A nanobody against a FAM136A-like protein from Zygoptera

The starting design was a nanobody that sat across two helices of a FAM136A-like protein from Zygoptera and the loop joining them. No binding was measured; the structures and outcomes described here were all computed.

Target sequence: MQEEKKSLVESGLKKLVSDVDKSFLRKMEEKMYLCSAKCCESRDSSYEEVRSCVDRCSAPVMNAQNTVRGELEYFQIRLQRCVNQCHDDIQHKMSATPDAEEVERATKLFDSCAAKCFDDHVSLLPGLLQKISQKVQGKVT

Starting nanobody: QVQLVESGGGLVQAGGSLRLSCAASGFTISNYLVAWYRQAPGKEREWVAAIRSTGTEGKYADSVKGRFTISRDNAKNTVYLQMNSLKPEDTAVYYCYVLASGKYWGQGTQVTVSA

Predicted complex (target, then binder):
């Protein structure tokens, strides 16, 4: 049960990355290459000036990629924290020497709790996509 | 990557002893509940023993109490199952189970006790 829901989060994140790529990152990368090609057309610029020009062309793509990575890392940290809390709560309730019934109960409680963590985080994916899209477009910091 | 590897199984005559090991990688096993289960051919998996992260004392199924001892070696990141006075009915594949930030099972180690 929790394993299936974990897979849904992973698939949702893959789709989110694909959507961000197709909607924003590829277009920005195309602009970067065209911009960089223009840097190289100058006949009078120094080596250092051309490198600096190319670096400036790359900055928007790099900044967008860093934003996506940061938001995904934060999402994954929150999910892991949720699952870790499930474990800690169950350990707090367990006796010092748990028997078969207590181990089985703990396992079932963990499975339910972790599944809820995954369901809740799947529900956050549309909002995460919206947040990333706004930050990449420069509308929200 | 989280991984559990059982070892120490084999063929032994009734009355003999074996020590099973469950070695963990990718996490610290002493922080978590560890249990041993076993599954005989054609039967459901059955709980054998458990030990908590905070405990030094294990809990045992009635069928193995007094014969089996669960312990941990934190320096080796390993949990052990000492099996003494083995009986033919102890014949099974033995699995290590850890309840951590997920549910983890080893691949199992075969124990065969001949009459």
């Amino acid at each position: 049960m929790q394993e299936e829901k974990k897979s849904l989060v992973e698939s949702g994140l893959k789709k989110l990355v694909s959507d961000v790529d197709k909607s924003f990152l590829r277009k920005m990368e195309e602009k970067m290459y065209l911009c960089s090609a223009k840097c190289c057309e100058s006949r009078d610029s120094s080596y250092e000036e051309v490198r600096s020009c190319v670096d400036r062309c790359s900055a928007p793509v790099m900044n967008a990629q860093n934003t996506v990575r940061g938001e995904l890392e934060y999402f994954q940290i929150r999910l892991q924290r949720c699952v870790n809390q499930c474990h800690d709560d169950i350990q707090h309730k367990m006796s010092a020497t748990p028997d078969a019934e207590e181990v089985e109960r703990a396992t079932k409680l963990f499975d339910s709790c972790a599944a809820k963590c995954f369901d809740d985080h799947v529900s956050l994916l549309p909002g995460l996509l919206q947040k990333i899209s706004q930050k990449v477009q420069g509308k929200v910091t | 990557q989280v991984q559990l590897v059982e070892s120490g199984g084999g063929l032994v005559q009734a009355g003999g002893s074996l020590r099973l090991s469950c070695a963990a990688s990718g996490f610290t096993i002493s922080n978590y509940l560890v249990a041993w289960y076993r599954q005989a051919p054609g039967k459901e998996r059955e709980w054998v023993a458990a030990i908590r992260s905070t405990g030094t004392e294990g809990k045992y199924a009635d069928s193995v109490k007094g014969r089996f001892t669960i312990s941990r070696d934190n320096a080796k990141n390993t949990v052990y199952l000492q099996m003494n006075s083995l009986k033919p009915e102890d014949t099974a594949v033995y699995y290590c189970y850890v309840l951590a930030s997920g549910k983890y099972w080893g691949q199992g180690t075969q124990v065969t006790v001949s009459a």

Numbering is sequential along each chain, not by an antibody scheme. The nanobody's CDR2 and framework Trp47 covered the target's loop and the helix start beyond it, from Met94 to Ala100. CDR1 touched the target's His87, Met94 and Val103, while CDR3 lay against His87 and the helical face from Val103 to Asp111. Each step edited the best nanobody so far, called the parent sequence.

The first step combined K59R and L99F. Lys59 in CDR2 had rested on the target's Thr97, Pro98 and Asp99, while Leu99 in CDR3 touched Ala106 and Phe110 and hydrogen-bonded through its backbone to His87. The predicted call was that binding went down. The model could not place the variant reliably. Either larger side chain may have crowded its site, and both were dropped.

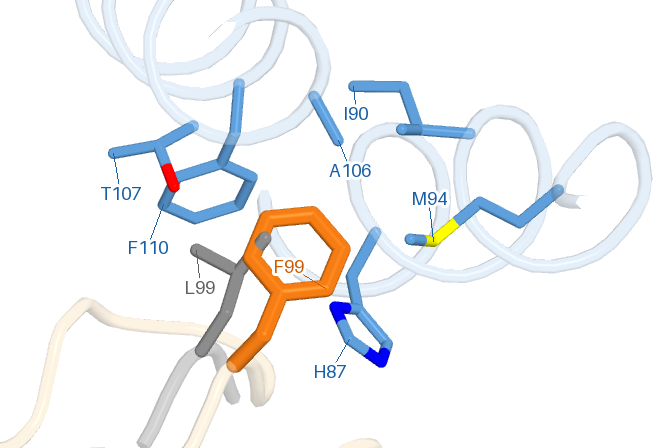
L99F near the target's His87, Ala106 and Phe110, with the old side chain gray, the new one orange and target residues blue. The close-ups each come from a single predicted structure, whose polar contacts are dashed; the text follows the consensus of the predictions, so the two can differ.

Next came K103I in CDR3, where the lysine had touched the target's Thr107 and formed a salt bridge with Asp111. The prediction flagged a possible affinity gain. Ile103 lay against Thr107, Phe110 and Asp111, suggesting that nonpolar contact with the aromatic ring outweighed an exposed salt bridge. This became the parent sequence.

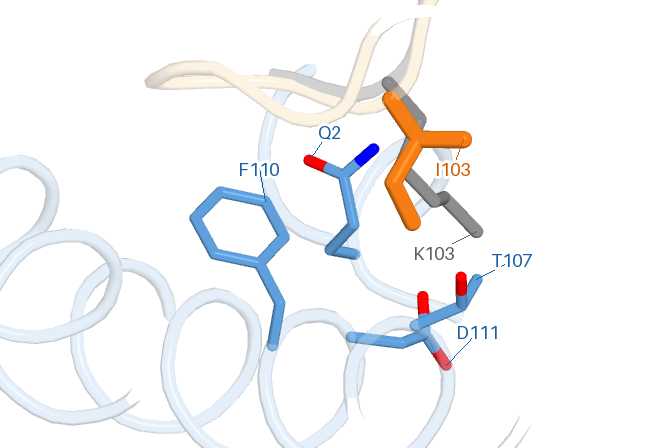
K103I beside the target's Thr107, Phe110 and Asp111.

N31T and R52D followed. Asn31 in CDR1 had made a backbone hydrogen bond to the target's Gln91. Arg52 in CDR2 had bonded to the backbone of Gln91, Met94 and Ser95 and touched Ala96 and Pro98. Predicted binding moved downward. Thr31 kept its bond, but Asp52 reached only Ala96. A short acid cannot donate arginine's hydrogen bonds, which probably contributed, and the pair was discarded.

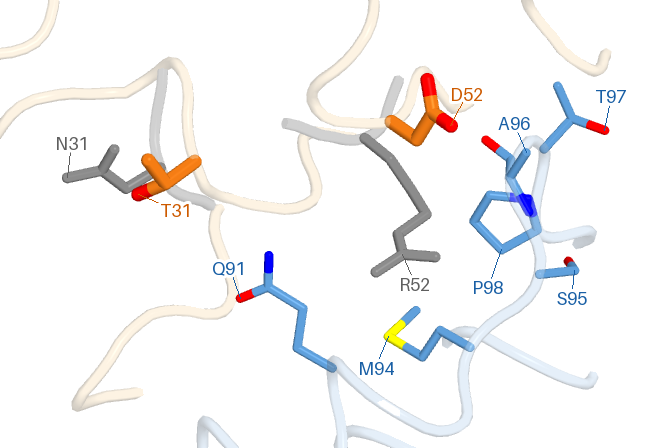
R52D and N31T with the target's Gln91 and Met94 through Pro98.

The fourth step brought A50V, S101E and I103L. Ala50 had grazed the target's Pro98 and Val103, Ser101 had hydrogen-bonded to Asn84, and Ile103 had touched Thr107, Phe110 and Asp111. Grafting these onto the parent sequence greatly loosened its modelled grip. No dependable arrangement emerged to show which edit mattered, and none was kept.

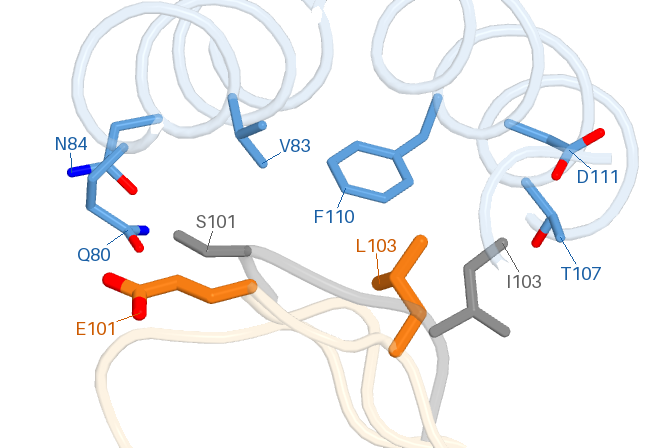
S101E and I103L, laid onto the earlier pose, near the target's Asn84, Thr107 and Phe110.

I103L was then tried alone, replacing the isoleucine that met the target's Thr107, Phe110 and Asp111. The variant was predicted to be a far poorer binder, again without a credible pose, so this edit could account for the preceding loss. Leucine is similarly nonpolar but branches farther from the backbone, suggesting that shape mattered. Ile103 stayed.

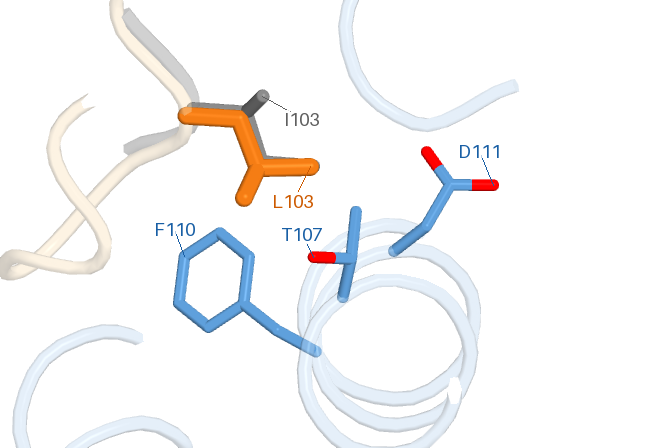
I103L, laid onto the earlier pose, beside the target's Thr107, Phe110 and Asp111.

The next step paired G58Y with S101P. Gly58 in CDR2 had no lasting target contact, and Ser101 in CDR3 had hydrogen-bonded to the target's Asn84. Together they were a predicted improvement for binding. Tyr58 brushed Thr97 and Pro101 settled against Asn84 and His87, although the binder's Ser53 lost a bond to Gln91. Proline may have stiffened CDR3, but the two contributions could not be separated. Both entered the parent sequence.

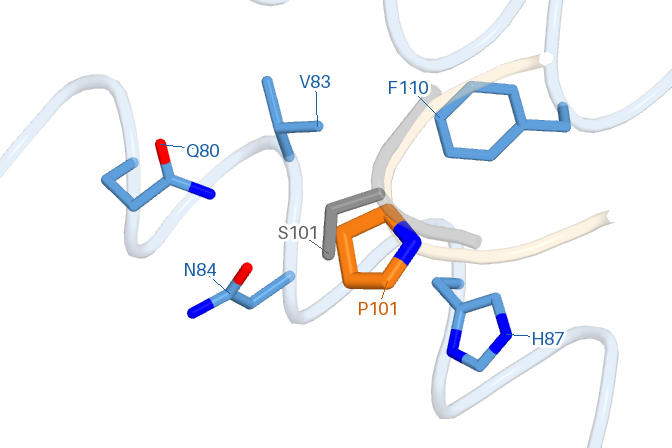
S101P near the target's Val83, Asn84 and His87.

A100S and I103K then altered CDR3. Ala100 had lightly touched the target's His87 and Phe110, while Ile103 had met Thr107, Phe110 and Asp111. The computed call was that binding fell sharply, with no trustworthy pose. Both edits put polar groups near Phe110, a plausible cost, and both were set aside.

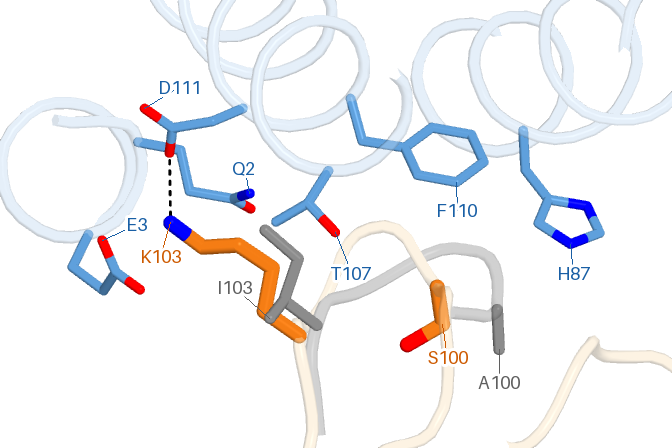
I103K and A100S near the target's His87, Phe110 and Asp111.

The eighth step made I29L, R52L and T54D. Ile29 had no stable target contact, and Thr54 had just reached the target's Ala96. Arg52 had bonded to the backbone of Gln91, Met94 and Ser95 and lain along the loop. The model flagged a possible gain in affinity. Leu52 nestled against Gln91, Met94, Ala96 and Pro98, while Leu29 and Asp54 made no steady contact. The binder's Leu52 and Ser53 formed backbone-to-backbone bonds with Ala96, and its Glu57 a backbone bond to Thr97, though Ile103 lost Thr107. Leucine may have let CDR2 pair more closely with the loop, but it was not tested alone. All three edits were carried forward.

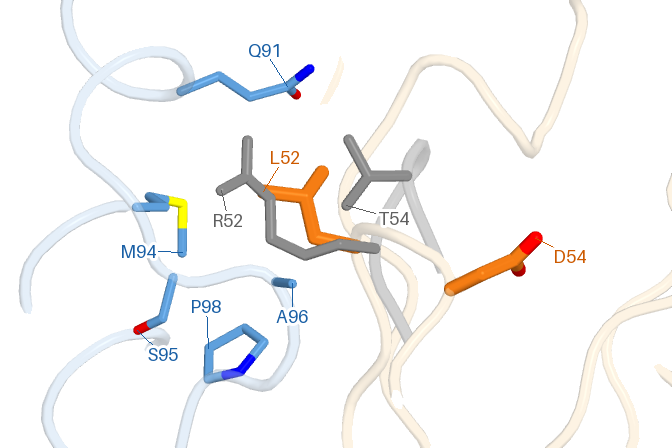
R52L and T54D by the target's Gln91, Met94, Ala96 and Pro98.

N31S, L99Y and G102W came next. Asn31 had made its backbone bond to the target's Gln91, Leu99 had engaged His87, Ala106 and Phe110, and Gly102 had skimmed Phe110. Predicted binding headed steeply downward, and the complex was too uncertain to interpret. Two added aromatic rings may have overfilled the space near Phe110. The parent sequence stood.

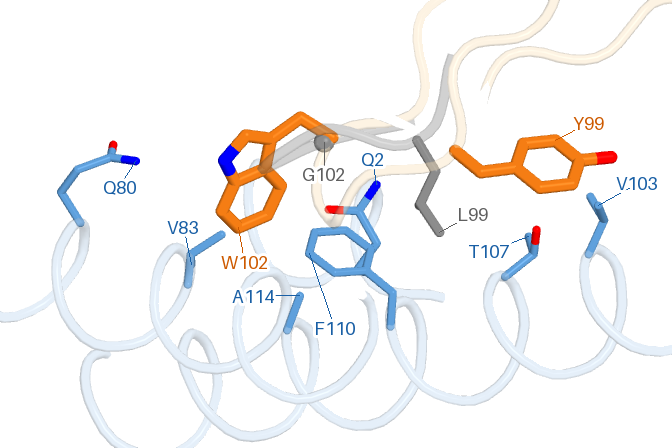
L99Y and G102W, laid onto the earlier pose, near the target's Thr107 and Phe110.

A50F and S53L both changed CDR2. Ala50 had only grazed the target's Pro98 and Val103, and Ser53 had touched Ala96 and paired with its backbone. Adding them greatly weakened the predicted grip. Phe50 reached Pro98, Asp99, Ala100 and Val103, and Ile103 regained Thr107, but Leu53 left Ala96 for Gln91. The binder's Leu33, Trp47 and Leu52 also lost hold of Met94, Asp99 and Gln91, respectively. The added bulk seemed to displace existing contacts, and neither edit was retained.

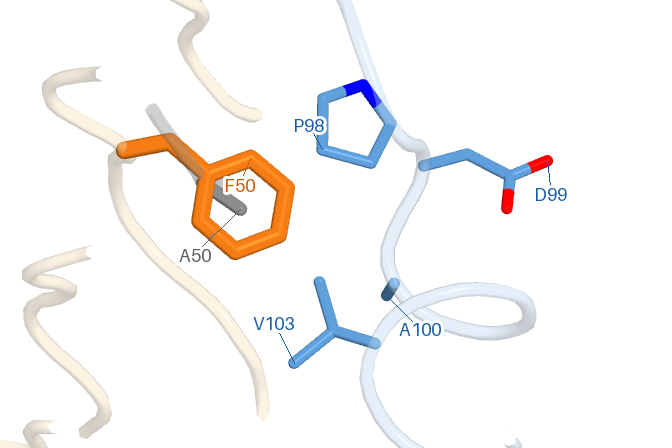
A50F beside the target's Pro98, Asp99, Ala100 and Val103.

The following step combined L33F, L52W and S53A. Leu33 in CDR1 had touched the target's Met94, Pro98 and Val103. Leu52 had met Gln91, Met94, Ala96 and Pro98, and both it and Ser53 had paired with Ala96. The variant was expected to bind far more poorly, and could not be positioned with confidence. Larger rings may have competed for the room around Met94 and Pro98. The edits were dropped.

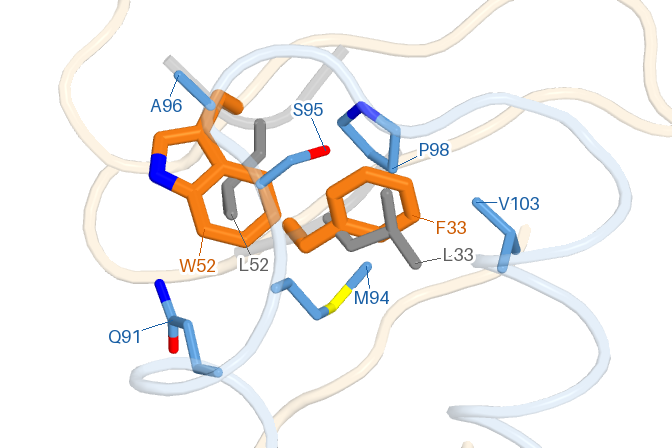
L52W and L33F near the target's Met94, Pro98 and Val103.

L52R, Y58G and I103K restored three starting residues. Leu52 had lain in the target's loop, Tyr58 against Thr97, and Ile103 against Phe110. This was a predicted setback for binding. Arg52 bonded to the backbone of Met94 and Ser95, Gly58 made no lasting contact, and Lys103 formed salt bridges with Glu3 and Asp111. The binder's Ser53 and Glu57 lost their backbone bonds, for which the added polar contacts apparently did not compensate. The parent sequence was unchanged.

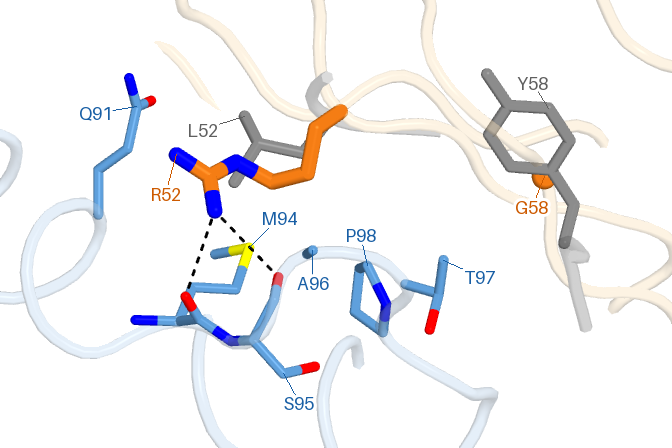
L52R and Y58G along the target's Met94 through Pro98.

K59Y and G102S were tried together. Lys59 had bonded to the backbone of the target's Thr97 and touched Asp99, and Gly102 had brushed Phe110. The modelled call was a large drop in binding, with no reliable pose. Losing a positive charge near Asp99 or glycine's flexibility might explain it. Neither edit was kept.

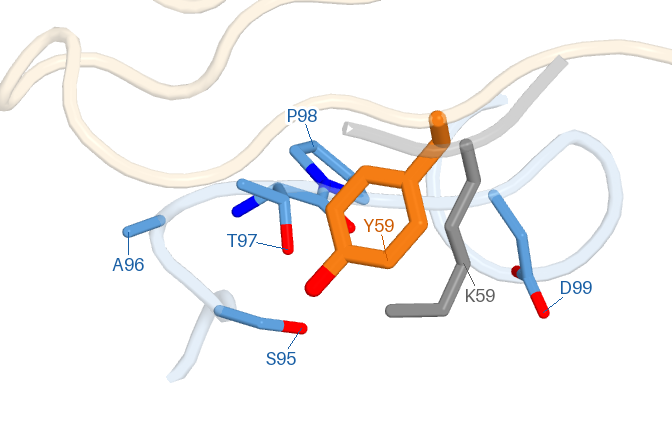
K59Y, laid onto the earlier pose, near the target's Thr97, Pro98 and Asp99.

Y32I and G102L followed. Tyr32 in CDR1 had rested against the target's His87, and Gly102 had lain at the edge of Phe110. The prediction flagged a possible large affinity loss and gave no convincing complex. Removing the ring from His87 or crowding CDR3 could each have contributed, and both edits were discarded.

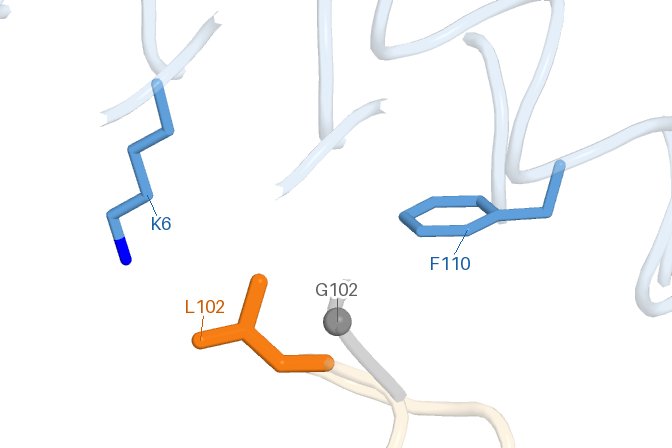
G102L, laid onto the earlier pose, near the target's Lys6 and Phe110.

L52N alone replaced the leucine that touched the target's Gln91, Met94, Ala96 and Pro98 and paired with the Ala96 backbone. Predicted binding went downward. Asn52 merely skimmed Ala96 and Pro98, and the binder's Ser53 and Glu57 lost their backbone bonds, despite some new contacts nearby. Since asparagine is close to leucine in size, nonpolar character probably helped seat CDR2. Leu52 stayed.

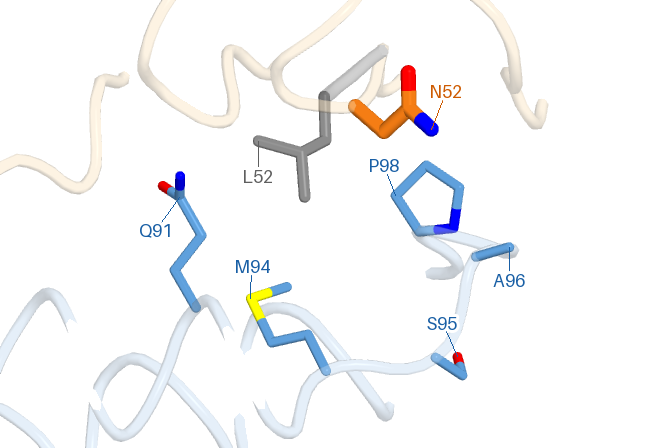
L52N beside the target's Met94, Ala96 and Pro98.

The best design came from the eighth step and carried I29L, R52L, T54D, G58Y, S101P and K103I. It was predicted to bind far better than the start, with moderate confidence in the interface.

Final nanobody: QVQLVESGGGLVQAGGSLRLSCAASGFTLSNYLVAWYRQAPGKEREWVAAILSDGTEYKYADSVKGRFTISRDNAKNTVYLQMNSLKPEDTAVYYCYVLAPGIYWGQGTQVTVSA

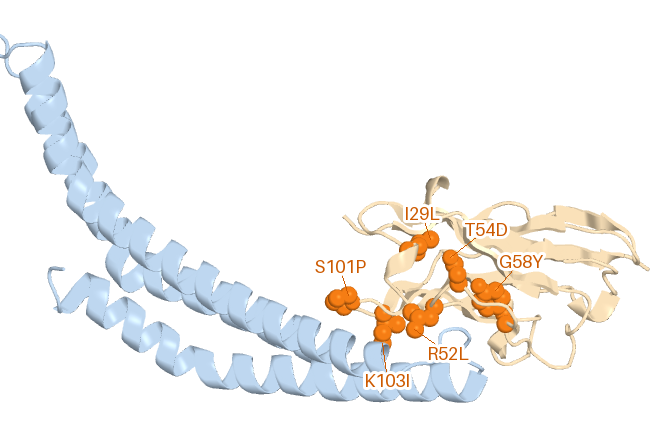
The final complex, with the target pale blue, the binder pale orange and changed side chains as orange spheres.

The predictions favored a binder that held both the target's loop and its helices. At the loop, they preferred midsized nonpolar side chains, Leu33 and Leu52, against the target's Met94 and Pro98, with CDR2 backbone bonds to Ala96 and Thr97. The binder's Trp47 and Lys59 covered Asp99, and Tyr58 touched Thr97. On the helices, the favored design set Tyr32 and Pro101 against the target's His87, Tyr97 against Val103 and Thr107, and Leu99 and the beta-branched Ile103 against Phe110.

The clearest edits to avoid, each predicted to weaken binding alone, were L52N and I103L, and lysine at binder position 103 also trailed isoleucine. Variants with aromatics at binder positions 33, 50, 52 or 99, or with Ala50, Ser53, Lys59 or Gly102 replaced, also scored poorer predictions, although those edits always came with others and their individual costs remained uncertain.